# A nanobody against a bacterial FHA domain

An arginine on one strand of the target stood out at this site, because all three of the starting nanobody's binding loops (the CDRs) reached it. The target was an FHA domain-containing protein from Pseudomonadota. All structures and binding changes described here came from a computer model judging predicted interfaces, and none was measured.

Target sequence: MGKIVHMVDGAYTREYQLNEGVFKIGRNVDNNVQLDDDSVSGYNTEISVKPSQYMEGLHDFWLKDLQSTNGTKVNGKRTKKCMLKHDDVVKVGMHEFKFIDEHQVARTRTRILINE

Starting nanobody: DVQLVESGGGLVQAGGSLRLSCAASGFTSDDDSMYWGRQAPGKGREWVSGIIGDSGSTAYASSVKGRFTISRDNAKNTLYLQMNNLKPEDTALYYCVKVPFRKLGPNRWRLTRTYWGQGTQVTVSS

Structure prediction before any mutation:
């Protein structure tokens, strides 16, 4: 599974789980994260979570800008669509969201236990 | 409207301790996240420590981890920062920030606006 960590002015403020399906960020009330920020479009950014074709039990996390007025940045670059990688930072208006791939963390812990 | 008032700053010798308080007034919720930041003279703002609203999880900047402890008393609407083993580089204006979250439903949240206190000065002499 994966999560995003919501950062406001560099401060970690909340975490959101990314379950299978669609996670939306925007100004409209029916987004998963509704931002009261005039620089954010009604439907600004979407993260689609789908099972991986190549690794059973893992998921792919696809970010897409929803043709927003001010765009979506990933690691400082305007991005229309990309697959998220662990530690990627998504910026929507003045808000930043750090993507955490929990399967990568779990695989690291499993290797540590095996080597002991 | 929400108001944040910091207190507990002052002048202290290196190695000493201070406890900062941030009293919140107005509408508050246990889902709100709060954090401490600081700004040293001639430098940008630095996040120090925070509490995530619904989980109560705490986090610390690497520069203060093990020396500072954040806590919150929801009944008093007050955020605290216990600062131990203070160093001259901890000298800064310390301010609290409140980030209101409203739960709209399962896996749905609204962030309205952030609120900032005016800050309390901490000066650590060698």

Residues are numbered sequentially along each chain, without an antibody scheme. The arginine was the target's Arg14, which formed a salt bridge with the binder's Asp54. Nearby, the binder's Ser33, Ile52, Val99 and Phe101 gathered around the target's Thr13. Further along CDR3, Trp109 and Leu111 made backbone hydrogen bonds to the target's Asn32, Gln34 and Asp36, much as neighbouring strands pair in a sheet. Each step made one edit to the running best.

## The face around the target's Ala11 and Thr13

The first step was Tyr35Val, at the end of CDR1, where the tyrosine rested against the target's Ala11. Where this edit was made, the binder's predicted affinity climbed. Valine kept the Ala11 contact, and the binder's framework engaged the target's Asp9 more closely, with Arg45 lying against it and Tyr95 donating a hydrogen bond. A smaller side chain may have let the surfaces settle together, although a few contacts elsewhere lapsed. The edit was carried forward.

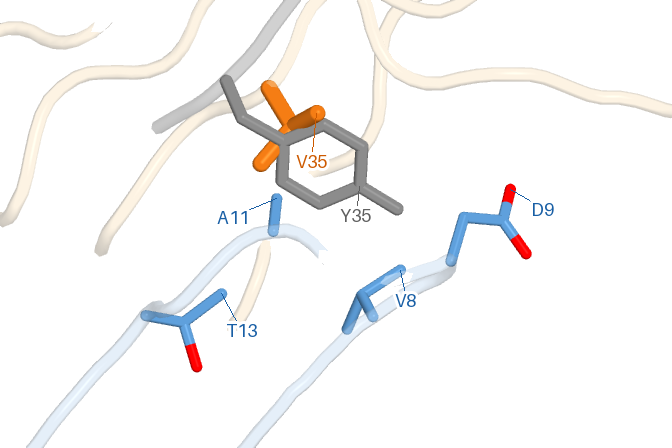
Tyr35Val, with the old side chain in gray, the new one in orange, and the target's Val8, Asp9, Ala11 and Thr13 in blue. These views use one predicted model apiece and draw its polar contacts as dashes; only those that persist from model to model count as bonds in the text.

Ser33Leu replaced a CDR1 serine that touched the target's Thr13 and hydrogen-bonded to its backbone. Per the model, it probably impaired recognition of the target severely. Leucine still reached Thr13 but had no hydroxyl for the bond, and the binder also lost the Val35 contact with Ala11 and the Asp54 salt bridge to Arg14. Such scattered losses suggested that the extra bulk had shifted the binder. Serine stayed.

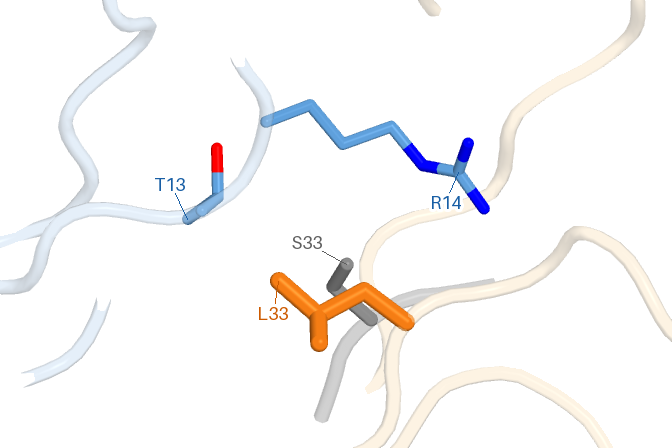
Ser33Leu beside the target's Thr13 and Arg14.

Val99Gln changed a CDR3 residue that also leaned on Thr13. In comparison to the running best, this binder showed a loss of predicted affinity. Glutamine hydrogen-bonded to Thr13 and reached the target's His6, but the binder's Leu111 came away from the target's Leu35 and His95. A longer, polar side chain apparently fitted poorly here despite its new bond, and it was dropped.

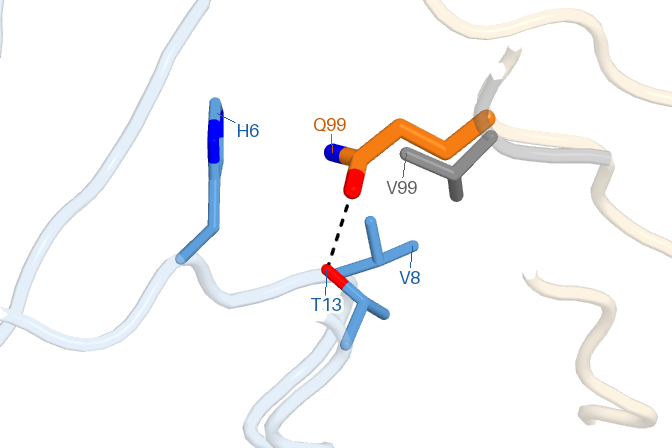
Val99Gln with the target's His6, Val8 and Thr13.

## CDR3 along the target's strands

Trp109Arg removed a CDR3 ring that lay against the target's Tyr16 and Phe23, on a residue whose backbone paired with Asn32 and Gln34. Edited this way, the binder was expected to bind less strongly. The backbone bonds and the Tyr16 contact survived, but the Phe23 contact went, and the new positive charge sat close to the target's Arg14. Repulsion and the missing aromatic surface could both have contributed. Tryptophan was retained.

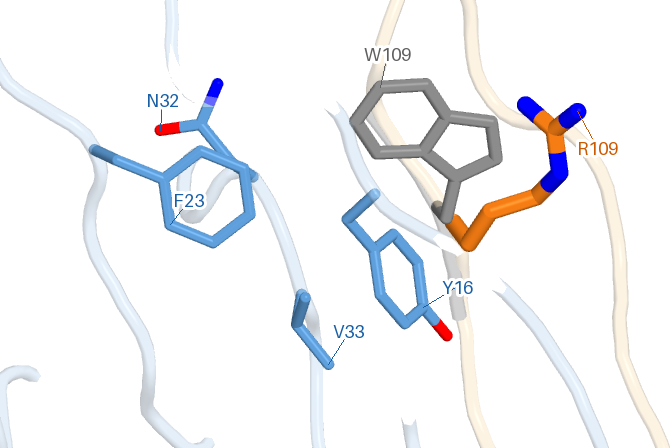
Trp109Arg among the target's Tyr16, Phe23, Asn32 and Val33.

Leu104Val shortened a CDR3 side chain that only grazed the target's Val29 and Gln34. With this edit, modelled affinity was essentially preserved. Valine made no lasting contact with the target, so the leucine had probably contributed little. As with any tie, the running best stayed as it was.

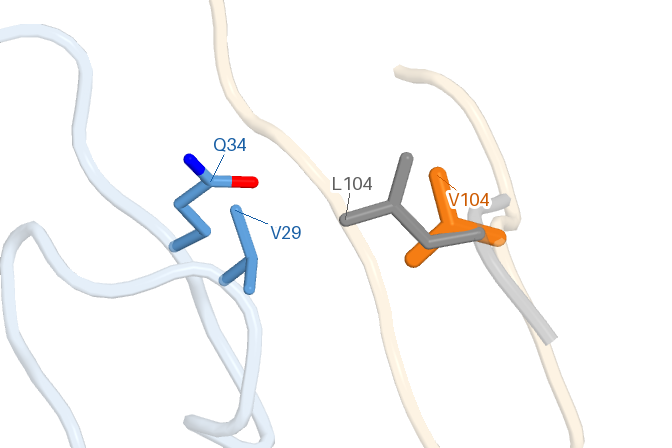
Leu104Val near the target's Val29 and Gln34.

Phe101Trp enlarged a CDR3 ring that sat against the target's Arg14 and Tyr16. According to the model, it probably enhanced recognition. Tryptophan kept both partners, extended to the target's His6 and Val33, and hydrogen-bonded to Thr13, while the binder's Asp31 lost a backbone bond to Arg14. An indole offers more surface than a phenyl ring and adds an NH donor, which plausibly suited this partly polar patch. The edit joined Tyr35Val in the running best.

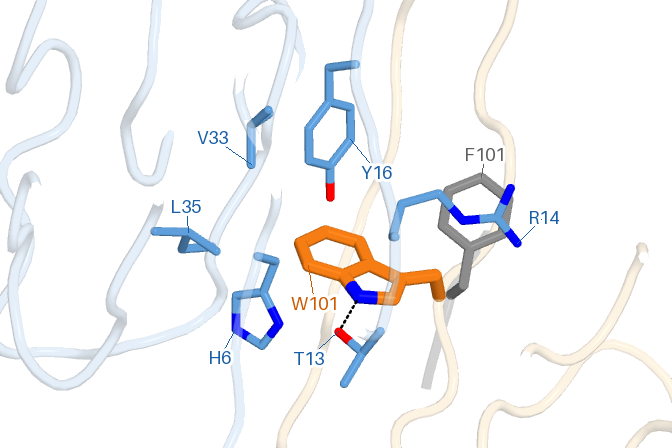
Phe101Trp with the target's His6, Thr13, Arg14, Tyr16, Val33 and Leu35.

Val99Lys returned to the binder's valine against the target's Thr13. Relative to the running best, this variant showed a large loss of predicted affinity. The model could not place it on the target with confidence, so there were no contacts to interpret. Lysine, like glutamine, is longer and more polar than valine, and its charge would be costly to bury. It was discarded.

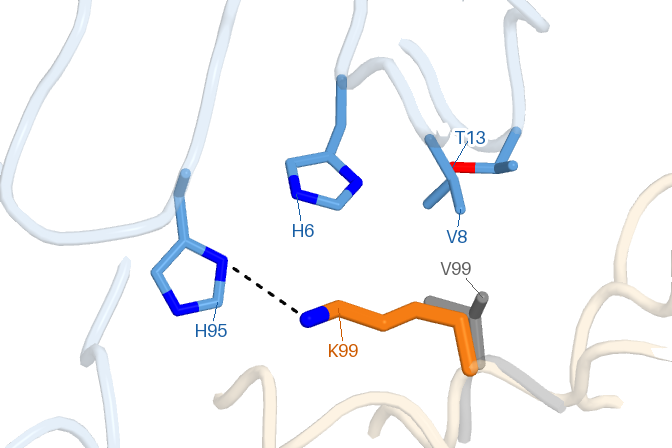
Val99Lys with the target's His6, Val8, Thr13 and His95.

Thr112Tyr altered a CDR3 residue that brushed the target's Asp36. With tyrosine there, the binder was predicted to bind more strongly. The ring made only glancing contact with the target's Asp36 and His95, and nothing changed elsewhere, so the contacts did not explain the gain. Tyr112 was carried forward.

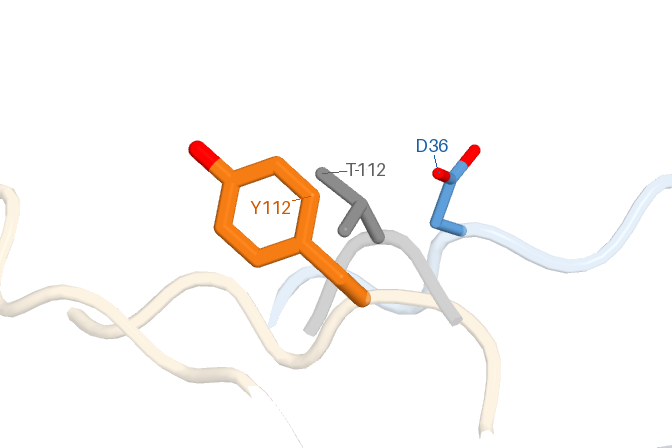
Thr112Tyr beside the target's Asp36.

## Around the target's Thr13, Arg14 and Tyr16

Ser33His again replaced the binder's serine that touched Thr13 and bonded to its backbone. Where this edit was made, computed affinity fell sharply. Histidine kept both interactions, yet the binder's Val99 lost its hold on Thr13. Leucine had lost the hydrogen bond and histidine had kept it, with similar outcomes, so size was the likelier shared problem. Serine remained.

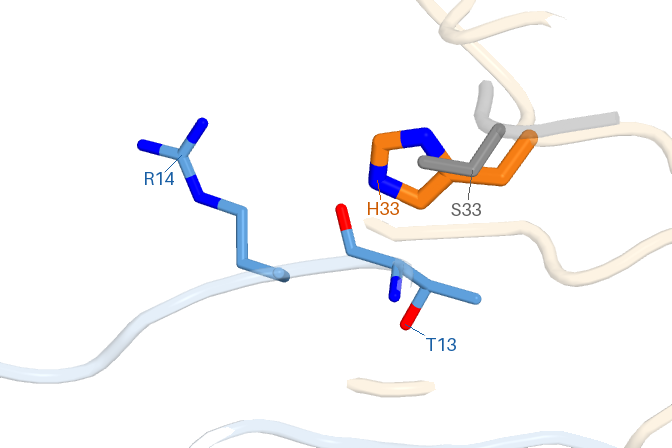
Ser33His next to the target's Thr13 and Arg14.

Trp109Phe trimmed the binder's ring, which by now lay on the target's Arg14 and Tyr16 while its backbone still paired with Asn32 and Gln34. Per the model, the edit probably left recognition intact. Phenylalanine reproduced all of those contacts. Together with the arginine result, this suggested that an uncharged aromatic ring mattered more than the indole itself. The running best kept tryptophan.

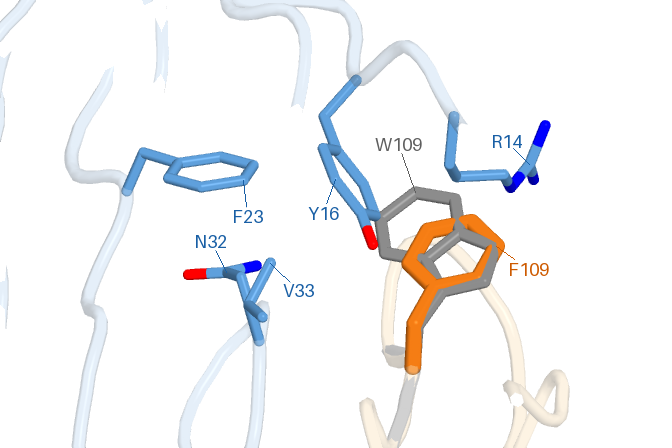
Trp109Phe among the target's Arg14, Tyr16, Phe23, Asn32 and Val33.

Ile52Val took one carbon from a CDR2 residue that now only skimmed the target's Tyr12 and Thr13. Compared with the running best, the variant showed no real change in predicted affinity. Valine skimmed the same pair, and the binder's Leu111 gained a contact with the target's Phe97. The missing carbon seemed to have done little, and the edit was not adopted.

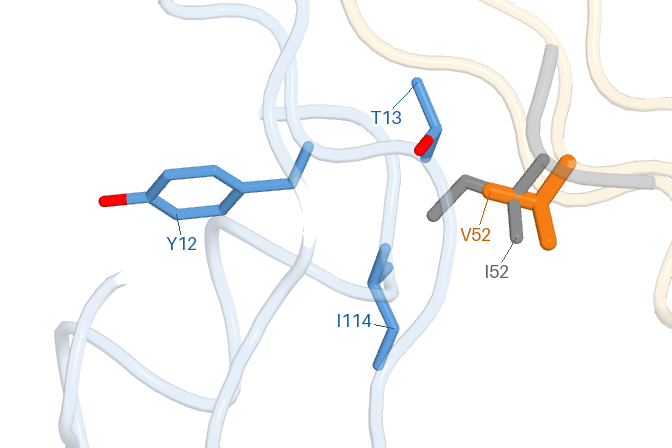
Ile52Val near the target's Tyr12, Thr13 and Ile114.

## The rim by the target's Asn32 and Asp36

Tyr112Trp enlarged the binder's ring that lightly touched the target's Asp36 and His95. So edited, the binder was expected to bind about as strongly. Tryptophan lay against Asp36 and hydrogen-bonded to it, while the binder's Val99 reached the target's His6 and Leu111 reached Phe97. Extra contacts did not guarantee a better prediction, perhaps because an exposed hydrogen bond merely replaces one with water. Tyrosine stayed.

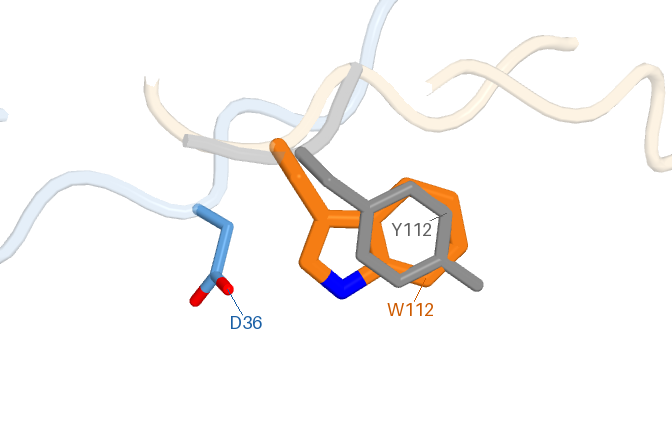
Tyr112Trp beside the target's Asp36.

Asn107Gln lengthened a CDR3 residue whose backbone hydrogen-bonded to the target's Asn32. Under this edit, predicted affinity held roughly steady. Glutamine made the same bond, as was reasonable for an interaction that did not use the side chain. Asparagine was kept.

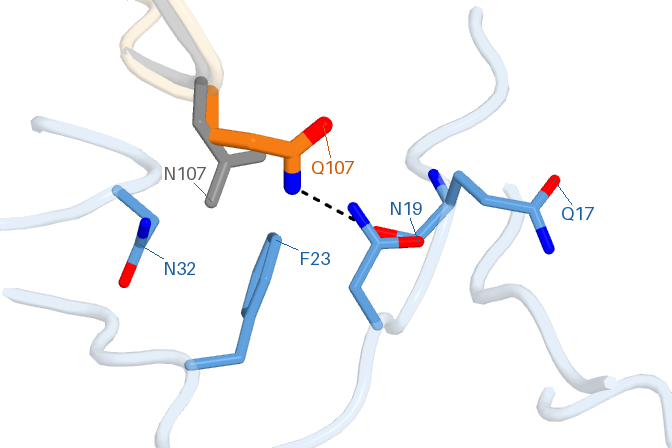
Asn107Gln with the target's Gln17, Asn19, Phe23 and Asn32.

Tyr112Ile exchanged the binder's ring near the target's Asp36 and His95 for a branched aliphatic side chain. By the model's estimate, it probably impaired recognition. Isoleucine grazed only Asp36, and the binder's Leu111 lost a contact with the target's His6, although Trp101 registered contacts with His6, Thr13 and Tyr16. These shifts gave no clear explanation. Still, both aromatic residues had fared better here than threonine or isoleucine, which branch at the beta carbon, hinting at a preference of shape. Tyr112 remained.

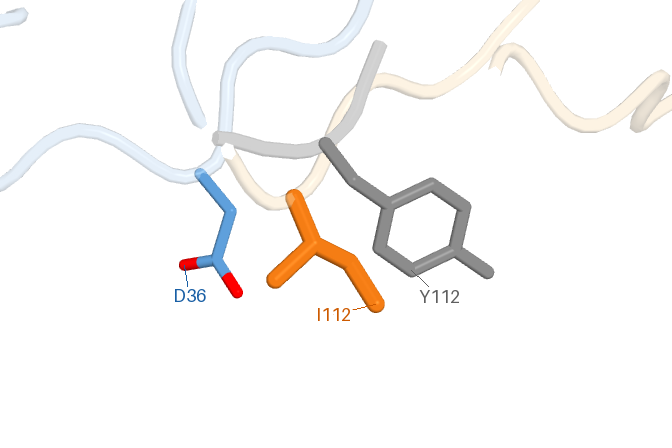
Tyr112Ile beside the target's Asp36.

## The target's Thr13 and the paired CDR3 backbone

Val99His put a ring in place of the binder's valine on the target's Thr13. Against the running best, this binder showed a steep loss of predicted affinity. Histidine touched the target's Val8 as well as Thr13, but the binder's Val35, Arg45 and Trp47 lost contacts with Ala11, Asp9 and Gly10, respectively. It may have wedged that side of the interface apart. Glutamine, lysine and histidine were all larger and more polar than valine, so the two effects could not be separated. Valine was retained.

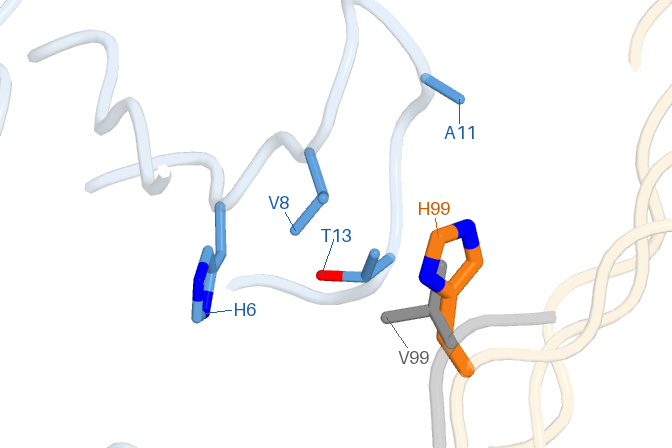
Val99His with the target's His6, Val8, Ala11 and Thr13.

Asn107Thr revisited the binder residue that bonded to the target's Asn32 through its backbone. With threonine in place, the binder was predicted to bind just about as strongly. The bond persisted, as it had with glutamine, supporting the idea that the main chain did the work here. The running best was unchanged.

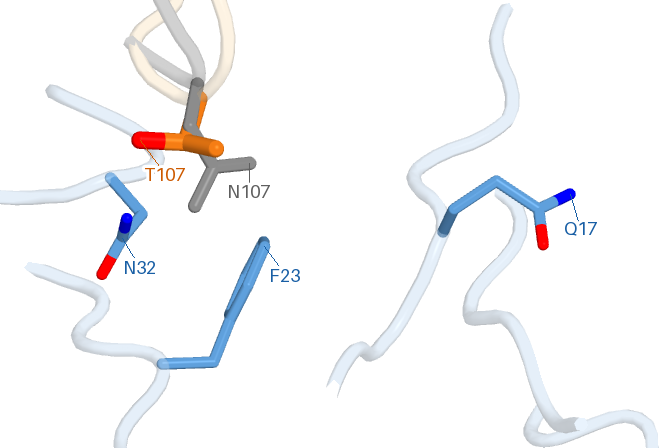
Asn107Thr near the target's Gln17, Phe23 and Asn32.

Arg110Pro replaced a CDR3 arginine that rested on the target's Gln34 and formed a salt bridge with Asp36. Where proline was introduced, predicted affinity dropped heavily. No reliable bound arrangement emerged, so any reason was conjecture. Proline lacks a backbone NH and restricts the chain's angles, and it may have distorted the stretch between the binder's Trp109 and Leu111, both of which paired with the target. The edit was set aside.

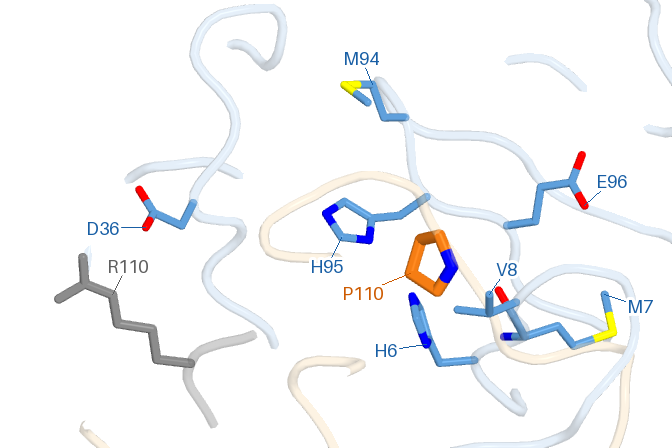
Arg110Pro, with the variant laid onto the earlier design's pose, near target residues including His6, Val8, Asp36 and His95.

Arg110Lys swapped the same arginine, with its contacts to the target's Gln34 and Asp36, for another long, positive residue. Per the model, it probably left recognition intact. Lysine still lay along Gln34 but made no salt bridge. The bridge therefore seemed dispensable, which made backbone distortion the more plausible account of the proline result. Arginine stayed.

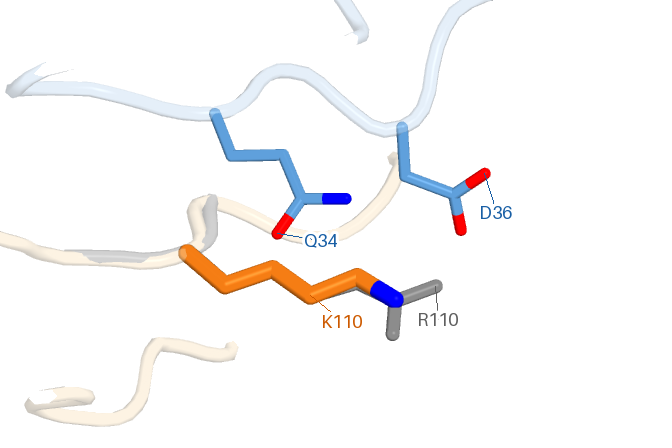
Arg110Lys with the target's Gln34 and Asp36.

## What the target wants from a binder

The best design overall carried Tyr35Val/Phe101Trp/Thr112Tyr. Its predicted binding was far better than the starting nanobody's, and its interface was modelled with confidence.

Final nanobody: DVQLVESGGGLVQAGGSLRLSCAASGFTSDDDSMVWGRQAPGKGREWVSGIIGDSGSTAYASSVKGRFTISRDNAKNTLYLQMNNLKPEDTALYYCVKVPWRKLGPNRWRLYRTYWGQGTQVTVSS

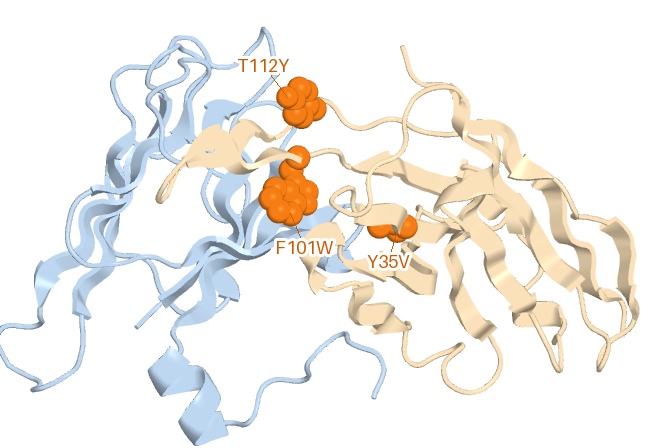
The whole final complex, with the target in pale blue, the binder in pale orange, and the side chains that differ from the start as orange spheres.

The predictions favored a close fit against the target's Ala11 and Thr13, with compact side chains on the binder: serine at 33 and valine at 35 and 99. Beside these, the binder's Arg45, Trp47, Tyr95 and Trp116 surrounded the target's Asp9, and Asp54 paired with Arg14, though none of these binder residues was edited.

Near the target's Arg14 and Tyr16, the model favored aromatic rings: tryptophan at binder position 101, and tryptophan or phenylalanine at 109. Trp101 consistently touched Arg14, while its other contacts varied between predictions. Tyrosine or tryptophan was preferred at 112, for reasons the contacts left unclear. The backbone of binder residues 109 to 111 paired with the target's Asn32, Gln34 and Asp36, with Leu111 tucked against His6, Leu35 and His95.

Binder positions 52, 104 and 107 tolerated the modest changes tried, and 110 accepted lysine. The predictions argued against bulk at 33, larger polar or charged residues at 99, positive charge at 109 beside the target's Arg14, proline at 110, and beta-branched residues at 112.